Designing a nanobody against a foamy virus RNase H domain

The target was the RNase H type-1 domain of the Pro-Pol polyprotein from simian foamy virus type 3. The site lay across its N-terminus, neighbouring strands and loops, and one face of a helix.

Target sequence: SEFSMVFYTDGSAIKHPNVNKSHNAGMGIAQVQFKPEFTVINTWSIPLGDHTAQLAEVAAVEFACKKALKIDGPVLIVTDSFYVAESVNKELPYWQSNGFFNNKKKPLKHVSKWKSIADCIQLKPDIIIIHEKGHQPTASTFHTEGNNLADKLATQGSY

Starting nanobody (VHH) sequence: ELQLVESGGGLVQAGGSLTVSCAASGSVFAILAMGWSRQAPGKERELVAEIILGSYIKYADTVKGRFTISRDNAKNTLYLQMNSLKPEDTAMYYCAAGAFVKEIASVKTYWGQGTQVTVSG

Folding the sequences together gives this model.
């Protein structure tokens, strides 16, 4: 099927030496269309404060999911994080069934964000969240421009 | 599971035209790209043409202007119309699709069995 919209997402965390109360995590999101050519519709560069890169990557995907709820038709969300893509696509159903606990019977990290993402997908099942590797023969170089833009936006938010 | 079946190959004279087809069946979560690759004897498989995200089309330089890729979404069929054929276009032509497979959280490439195109000069 043809996608109505594509979001590229990234999270970043930068350690700032000798800076007091500096922001050190941020997220970047680029909303684009490909009809007939790559067109940037919206961008976001959002500081997250003193947080990990992993949290920033989950937050960026959550943000894109919430935006996707207002878009008619299938929406593709591309993340630079295999961890997020794997979590959403393989683990999330199991987490929902067990109350969001890990194998050691402790609450998962980032539970509120995983719940939020799960809710979005339930409301709009044609949200597709993927990780794209740059070495695949189909579509691999196509995503480079979007991924680079999201990376820049996340890095900007980290400052 | 996505299945791809090519048809329409054959023998054609240089300067002639031929259309190959690829029927897609089965179910996958999302098809992100579909395209044609070819492999001549003794050569590596090369991308010929692809449709990305249903709308963005790319061609190899060696076929640009002569080949046209298209897709009939209602029939789930991909086409490659080949005009002004040359002996060097002789190859096995493979349909390919990149589709997201939710169970492995990854894009998987699916290939057809291929259809032979032979251009005699």
């Amino acid at each position: 099927s043809e996608f109505s919209m594509v979001f590229y997402t990234d999270g970043s965390a930068i350690k700032h030496p000798n800076v007091n109360k500096s922001h050190n995590a941020g997220m970047g999101i680029a909303q684009v269309q490909f009809k007939p050519e790559f067109t940037v519709i919206n961008t976001w560069s959002i500081p997250l404060g003193d947080h990990t890169a992993q949290l920033a990557e989950v937050a960026a995907v959550e943000f894109a999911c919430k935006k996707a709820l207002k878009i008619d038709g299938p929406v593709l969300i591309v993340t630079d994080s295999f961890y997020v893509a794997e979590s959403v696509n393989k683990e999330l159903p199991y987490w929902q069934s067990n109350g969001f606990f890990n194998n050691k019977k402790k609450p998962l990290k980032h539970v509120s964000k995983w719940k939020s993402i799960a809710d979005c997908i339930q409301l709009k099942p044609d949200i597709i969240i993927i990780h794209e590797k740059g070495h695949q023969p189909t579509a691999s170089t196509f995503h480079t421009e979007g991924n680079n833009l999201a990376d820049k936006l996340a890095t900007q938010g980290s400052y | 599971e996505l299945q791809l079946v090519e048809s329409g190959g054959g023998l054609v004279q240089a300067g002639g035209s031929l259309t190959v087809s690829c029927a897609a069946s089965g179910s996958v979560f999302a098809i992100l790209a579909m395209g044609w690759s070819r492999q001549a004897p003794g050569k590596e498989r090369e991308l010929v043409a692809e449709i990305i995200l249903g709308s963005y089309i790319k061609y190899a330089d060696t076929v640009k202007g002569r080949f046209t890729i298209s897709r009939d979404n209602a029939k789930n069929t991909l086409y490659l119309q080949m005009n002004s054929l040359k002996p060097e276009d002789t190859a096995m032509y493979y349909c390919a699709a990149g589709a997201f497979v939710k169970e492995i959280a990854s894009v998987k490439t699916y290939w057809g069995q291929g259809t032979q195109v032979t251009v005699s000069g």

Numbering is sequential along each chain and follows no antibody scheme. At the start, the binder's CDR1 set Phe29 against target Ile128 and Leu32 against target Phe3. In CDR2, Leu53 met target Phe3 and Phe34, and Tyr56 met target Phe142. CDR3 residues Phe100, Lys102 and Ala105 together covered target Glu86, Asn89 and Lys90 on the helix and Ile130 on a strand.

All structures and binding effects described here were computed, not measured. Each round mutated the best design so far, called the reference, and was compared with it.

1. Changing Ile31 to Leu, Leu53 to Ile and Glu103 to Ile decreased the binder's predicted affinity. Leu53 had rested on target Phe3 and Phe34, whereas Ile31 in CDR1 and Glu103 in CDR3 had only grazed target Ser1 and Lys90, respectively. The variant could not be placed reliably, so there were no new contacts to explain the loss.

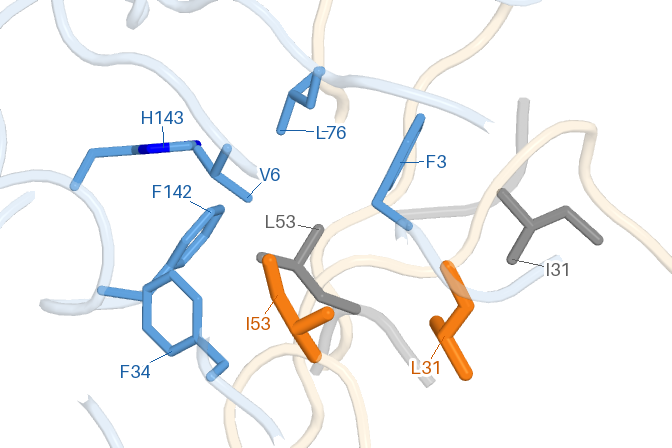
Binder Leu53 to Ile and Ile31 to Leu, with old side chains gray, new ones orange and target residues, including Phe3, Phe34 and Phe142, blue. In every panel, a dashed line is a polar contact in that particular model; the text follows the consensus of the predictions, so the two can differ.

2. Predicted affinity increased following Ala30 to Ile. This CDR1 alanine had scarcely reached target Ile128, while isoleucine packed against both Ile128 and Phe3, although binder Leu32 lost its contact with the latter. The larger hydrophobic side chain probably filled space between two nonpolar target residues. This variant became the reference.

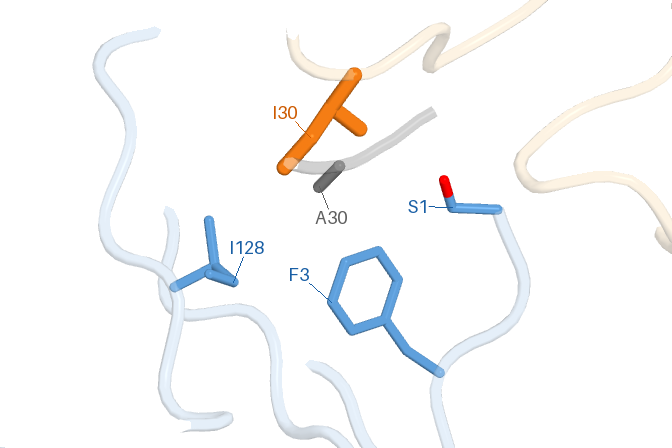
Binder Ala30 to Ile, with target Ser1, Phe3 and Ile128.

3. Against the reference, Gly54 to Asn and Tyr56 to Met were predicted to leave binding about the same. In CDR2, Asn54 hydrogen-bonded to target Glu2, which glycine had only brushed. Met56 kept the tyrosine's contact with target Phe34 but traded Glu37 for Phe38. Losses at binder Phe29 and Lys102 may have offset the gains, and neither mutation was kept.

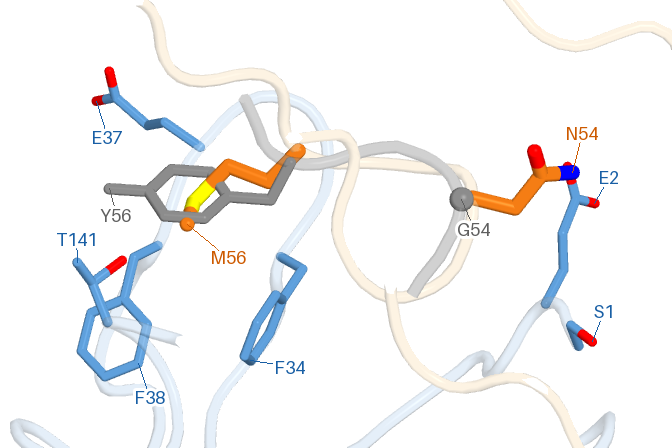
Binder Tyr56 to Met and Gly54 to Asn, with target Glu2, Phe34, Glu37 and Phe38.

4. The modelled interaction was essentially unaffected by Phe29 to Ser and Lys102 to Arg. Serine gave up the ring's packing on target Ile128, while arginine stayed against target Asn89 and added a hydrogen bond to it. Either the effects cancelled or neither contact mattered much. The reference stood.

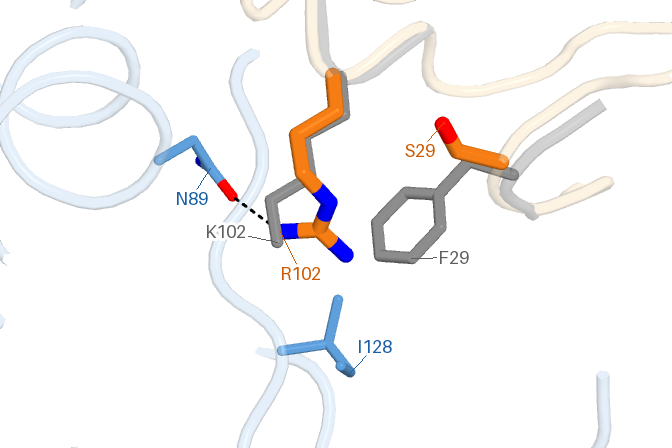
Binder Lys102 to Arg and Phe29 to Ser, with target Asn89 and Ile128.

5. Within the binder, Ile31 to Val, Ser55 to Thr and Lys108 to Ile did not appreciably alter predicted affinity. Thr55 in CDR2 kept serine's contact with target Lys35 and added a hydrogen bond to the backbone of target Phe34. Neither Val31 nor CDR3 position 108 engaged the target steadily. The binder shifted, gaining framework contacts while losing some CDR contacts, and the mutations were dropped.

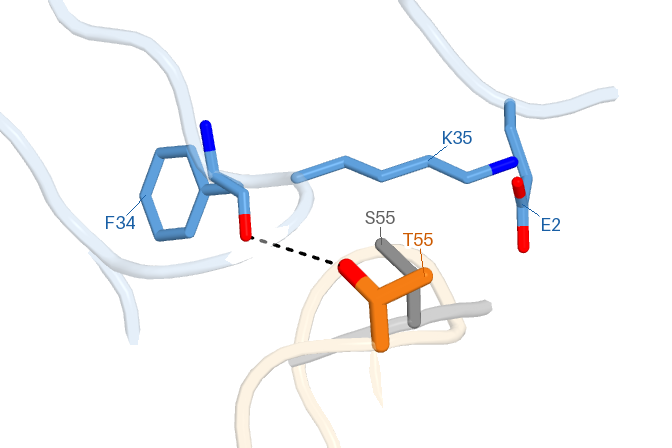
Binder Ser55 to Thr, with target Glu2, Phe34 and Lys35.

6. Computed affinity fell sharply following Ile30 to Met, Glu103 to Asp and Lys108 to Ile. In the reference, Ile30 bridged target Phe3 and Ile128, and the backbone of Glu103 hydrogen-bonded to target Lys90. The variant yielded no dependable complex. Because Ile108 had been tolerated in round 5, the other two mutations were the likelier causes.

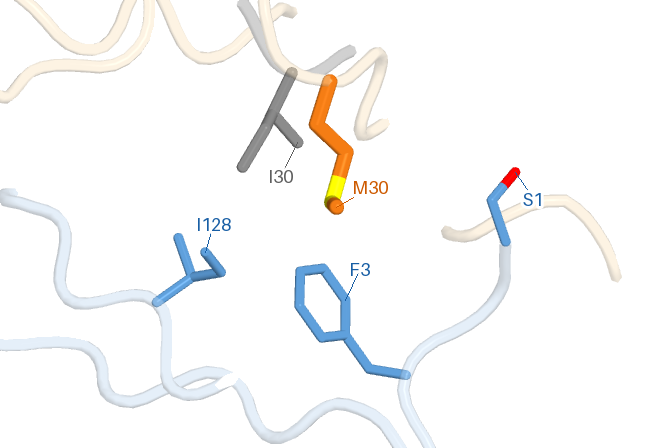
Binder Ile30 to Met, with target Ser1, Phe3 and Ile128.

7. Glu103 to Gly with Lys108 to Ile was predicted to make a far poorer binder. Again no trustworthy pose emerged. Glycine can still form backbone hydrogen bonds, so the old link to target Lys90 did not readily explain the result. Extra flexibility may have unsettled CDR3, although the glycine was not tested alone.

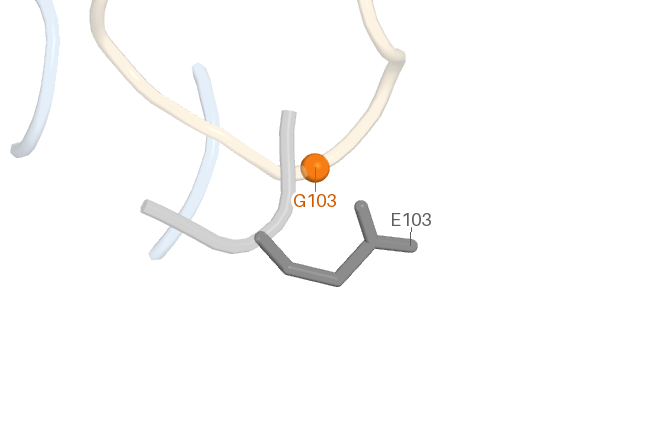
Binder Glu103 to Gly, with no target residue near enough to be drawn.

8. The predicted interaction benefited from Gly98 to Ile and Glu103 to Arg. In CDR3, Ile98 packed against target Ser140, where glycine had made no lasting contact, while Arg103 let go of target Lys90. The framework also engaged that target loop, with Ser37 hydrogen-bonding to the backbone of target Thr138 and Leu47 lying against Thr138 and Ser140. Better coverage of the loop plausibly outweighed contacts lost on the helix and strand. Both mutations entered the reference, their separate contributions unknown.

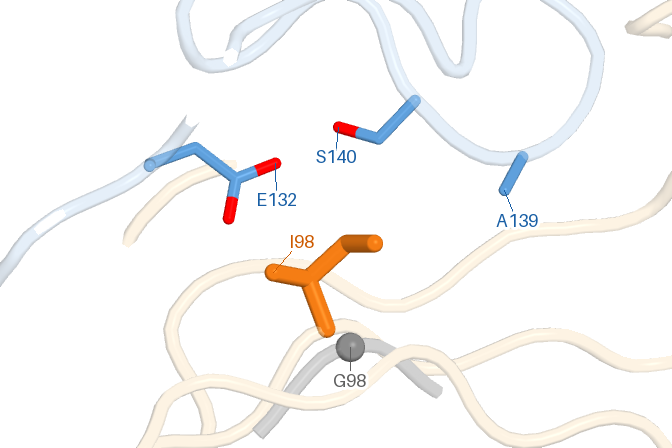
Binder Gly98 to Ile, with target Glu132, Ala139 and Ser140.

9. The Leu32 to Ile change in CDR1 made little difference to predicted affinity. Both isomers lay against target Ile130 and Phe142, suggesting that this hydrophobic patch accepted either branching pattern. Leucine was retained.

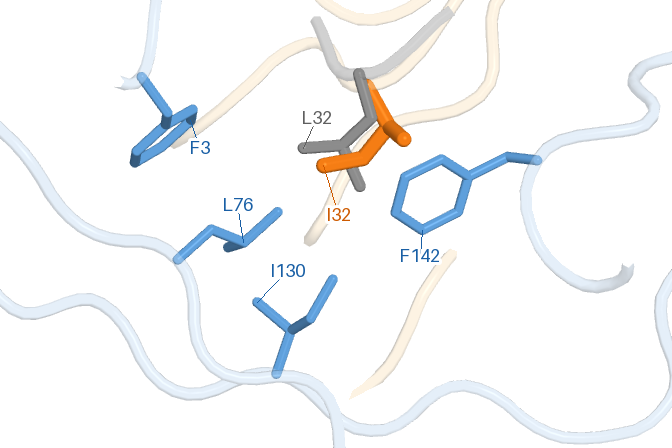
Binder Leu32 to Ile, with target Phe3, Leu76, Ile130 and Phe142.

10. Modelled affinity decreased following Ile52 to Val, Ser55 to Thr and Val101 to Ile. In CDR2, Ile52 had spanned target Phe34 and Phe142, but the shorter valine reached only Phe142. Position 55 moved from target Lys35 to Glu2, and position 101 in CDR3 had no stable partner either way. Since Thr55 had been tolerated earlier, reduced packing at position 52 was a plausible, unproven cause.

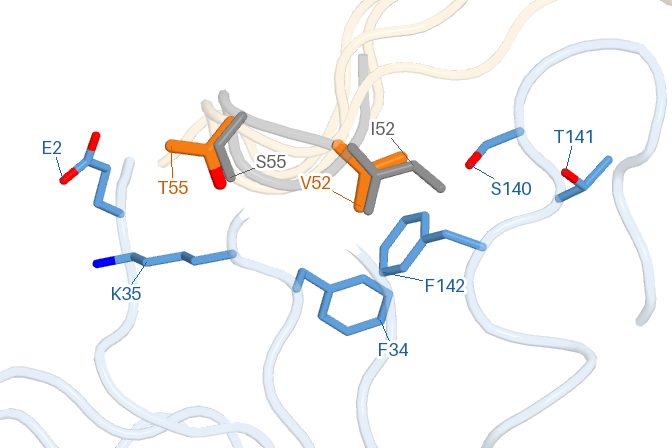
Binder Ile52 to Val and Ser55 to Thr, with target Glu2, Phe34, Lys35 and Phe142.

11. Against the reference, Leu53 to Tyr and Ala105 to Asn were predicted to give a much poorer binder. Tyrosine kept leucine's aromatic partners, reached target Val6, Leu76 and His143, and hydrogen-bonded to target Tyr8. Asn105 hydrogen-bonded to target Asn89 and exchanged alanine's contact with Lys90 for Phe82, Ala85 and Glu86. However, the pose moved, and binder Ile30, Leu32 and Ser37 each lost a partner. The local gains apparently came at the expense of the wider fit.

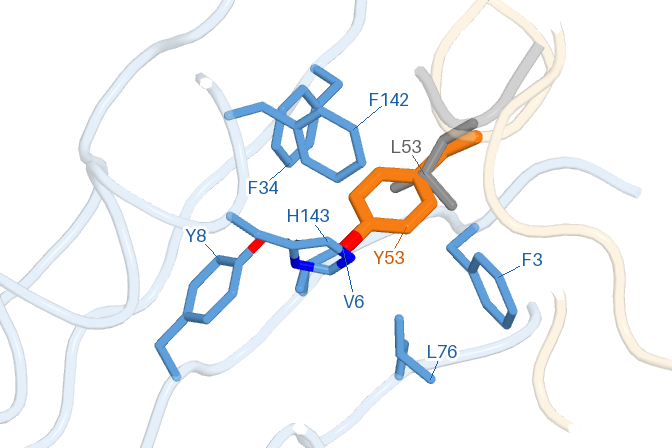
Binder Leu53 to Tyr, with target Phe3, Tyr8, Phe34 and Phe142.

12. The computed interaction suffered greatly with Ile52 to Trp and Leu53 to Tyr. Both original side chains had nestled against target Phe34 and Phe142, and the variant had no reliable placement. Two adjacent large rings may have been too bulky for a surface already lined with aromatic residues.

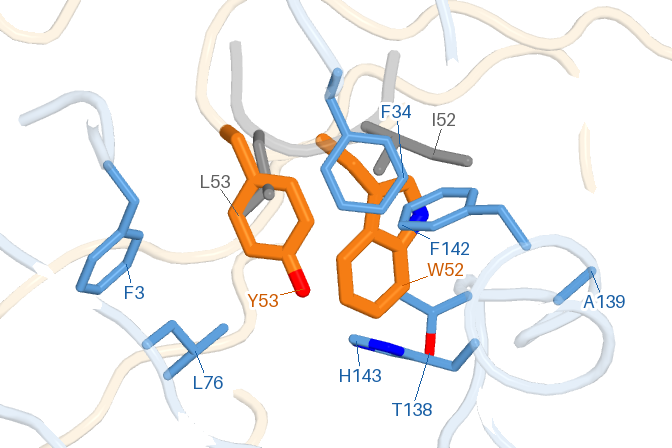
Binder Leu53 to Tyr and Ile52 to Trp, with target Phe3, Phe34 and Phe142.

13. Changing Ile98 to Leu left the binder's predicted affinity roughly unaltered. Leucine kept the contact with target Ser140 and extended to Glu132 and Phe142, but binder Leu32, Leu47 and Leu53 each lost some packing. Either aliphatic side chain seemed to serve here, and isoleucine stayed.

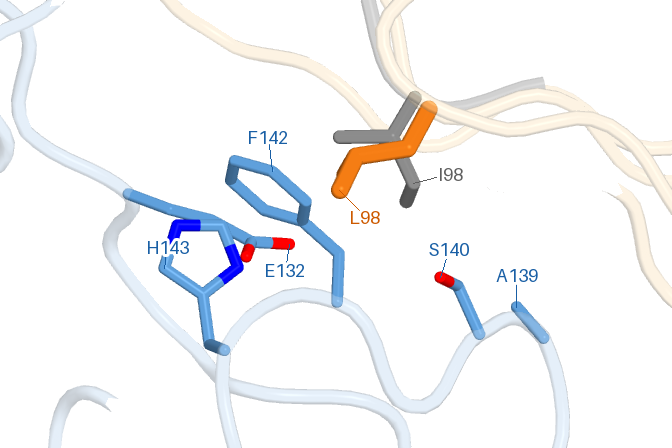
Binder Ile98 to Leu, with target Glu132, Ser140 and Phe142.

14. Expected affinity dropped steeply following Ala33 to Gly and Ile98 to Asp. Position 33 in CDR1 only skimmed the target before and after, while Asp98 left target Ser140 for Phe142. The binder shifted and lost its framework contacts with target Thr138. Placing a carboxylate against a nonpolar ring may have been costly, though the glycine could also have loosened CDR1.

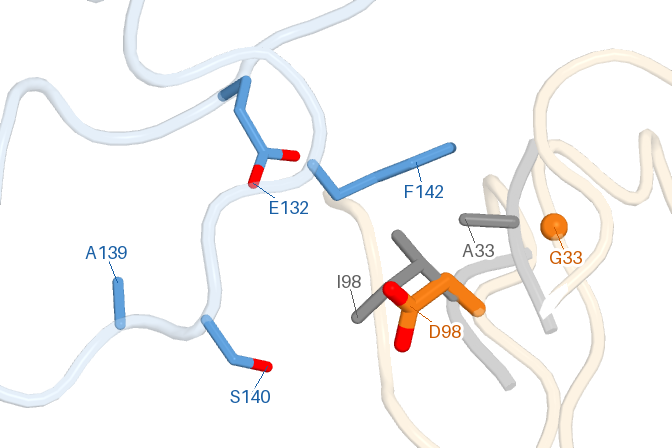
Binder Ile98 to Asp and Ala33 to Gly, with target Glu132, Ser140 and Phe142.

15. Tyr56 to Trp and Lys58 to Leu, both in CDR2, were predicted to leave a far weaker binder. Tyrosine had lain along target Phe34, Glu37 and Phe38, and lysine had donated a hydrogen bond to target Thr141. A leucine side chain cannot supply that bond, and tryptophan needs more room, but without a credible pose neither explanation could be checked.

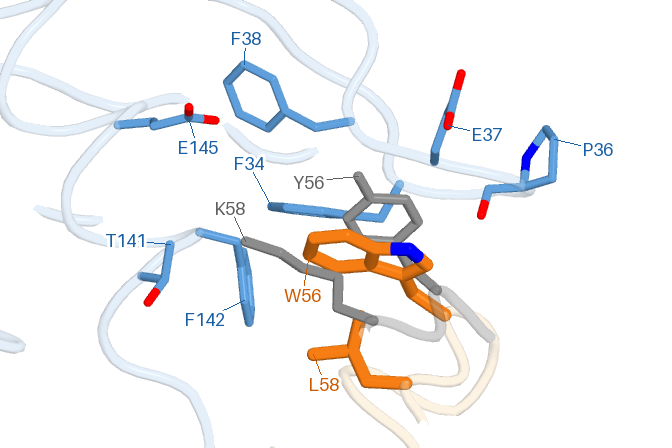
Binder Tyr56 to Trp and Lys58 to Leu, with target Phe34, Glu37, Phe38 and Thr141.

16. The modelled interaction suffered heavily with Ile98 to Gly and Arg103 to Asp. Packing between position 98 and target Ser140 disappeared, as did the framework contacts with target Thr138. Neither arginine nor aspartate at 103 held the target steadily. The loss exceeded the gain of round 8, hinting that aspartate carried its own cost, perhaps through loop shape.

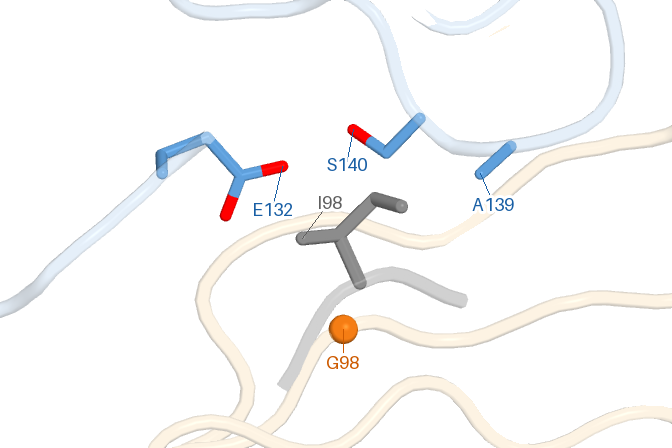
Binder Ile98 to Gly, with target Glu132, Ala139 and Ser140.

17. On its own, the Leu53 to Tyr change decreased predicted affinity. Tyrosine hydrogen-bonded to target Tyr8 and His143 but lost leucine's contact with Phe142. As in round 11, the binder moved and Ile30, Leu32 and Ser37 lost partners, suggesting that the ring fitted only by displacing the rest of the interface. The milder loss here implied that Asn105 and Trp52 had added to the damage in rounds 11 and 12.

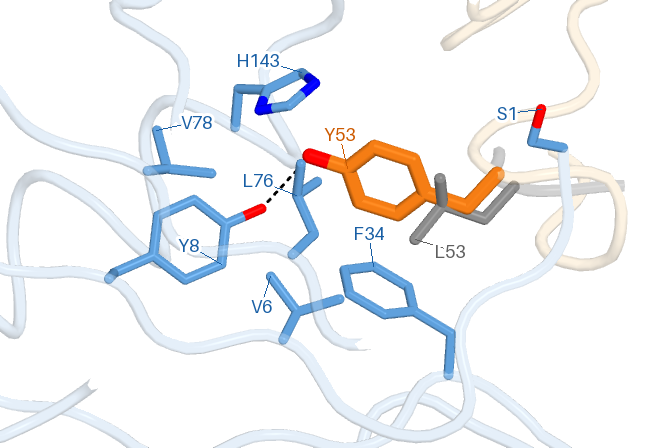
Binder Leu53 to Tyr, with target Tyr8, Phe34, Leu76 and His143.

18. Predicted affinity rose following Phe29 to Asp, Ile31 to Val and Ser106 to Leu. In CDR3, serine had lacked a steady partner, whereas Leu106 packed against Phe82 on the target helix. Position 29 remained unengaged, and Val31 only brushed target Ser1. The new hydrophobic contact was the most visible explanation, but no variant isolated it. All three mutations were carried forward.

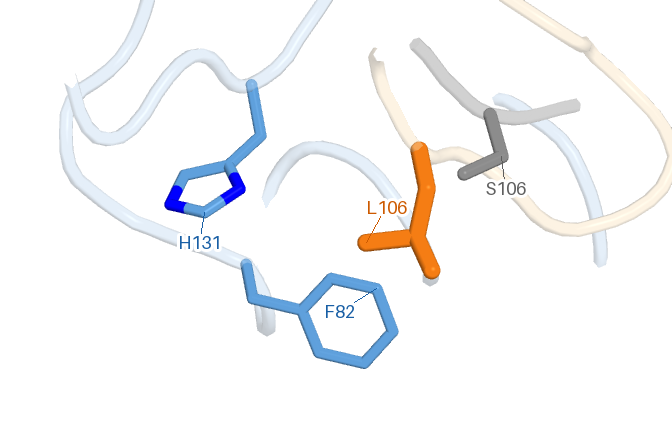
Binder Ser106 to Leu, with target Phe82 and His131.

The best design overall came from round 18 and differed from the start by Asp29, Ile30, Val31, Ile98, Arg103 and Leu106. It was predicted to bind far better than the starting nanobody, with moderate confidence in the modelled interface.

Final sequence: ELQLVESGGGLVQAGGSLTVSCAASGSVDIVLAMGWSRQAPGKERELVAEIILGSYIKYADTVKGRFTISRDNAKNTLYLQMNSLKPEDTAMYYCAAIAFVKRIALVKTYWGQGTQVTVSG

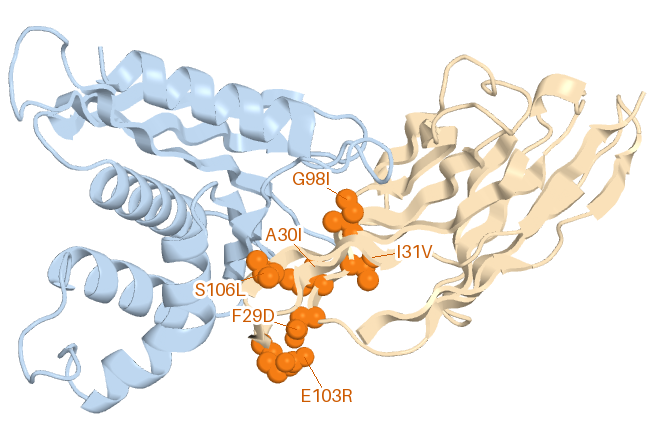
The whole final complex, with the target pale blue, the binder pale orange and side chains that differ from the start as orange spheres.

Against this target, the predictions favored medium-sized aliphatic side chains on the hydrophobic surface formed by target Phe3, Phe34, Ile128, Ile130 and Phe142. Binder Ile30, Leu or Ile at 32, Ile52 and Leu53 filled that role, and Ile30 was the only improvement shown by a lone mutation. Nearby, Tyr56 covered target Phe34, Glu37 and Phe38, and methionine appeared tolerable in its place.

Along the target loop from Thr138 to Thr141, they favored Ile or Leu at binder position 98, supported by packing from Leu47, Ala96 and Trp111 and hydrogen bonds from Ser37, Glu50 and Lys58. On the target helix, the preferred design used binder Phe100, Lys102, a small Ala105 and a hydrophobic Leu106. Binder position 103 fared best with the long polar side chains of Glu or Arg, though it was never mutated alone.

The predictions argued against tyrosine at binder position 53 and, less certainly because the mutations came in groups, against Val or Trp at 52, Asp or Gly at 98 or 103, Asn at 105, and Trp56 paired with Leu58. Extra hydrogen bonds did not by themselves signal better predicted binding. Each improvement came with new packing by a hydrophobic side chain where a small residue had made little or no contact.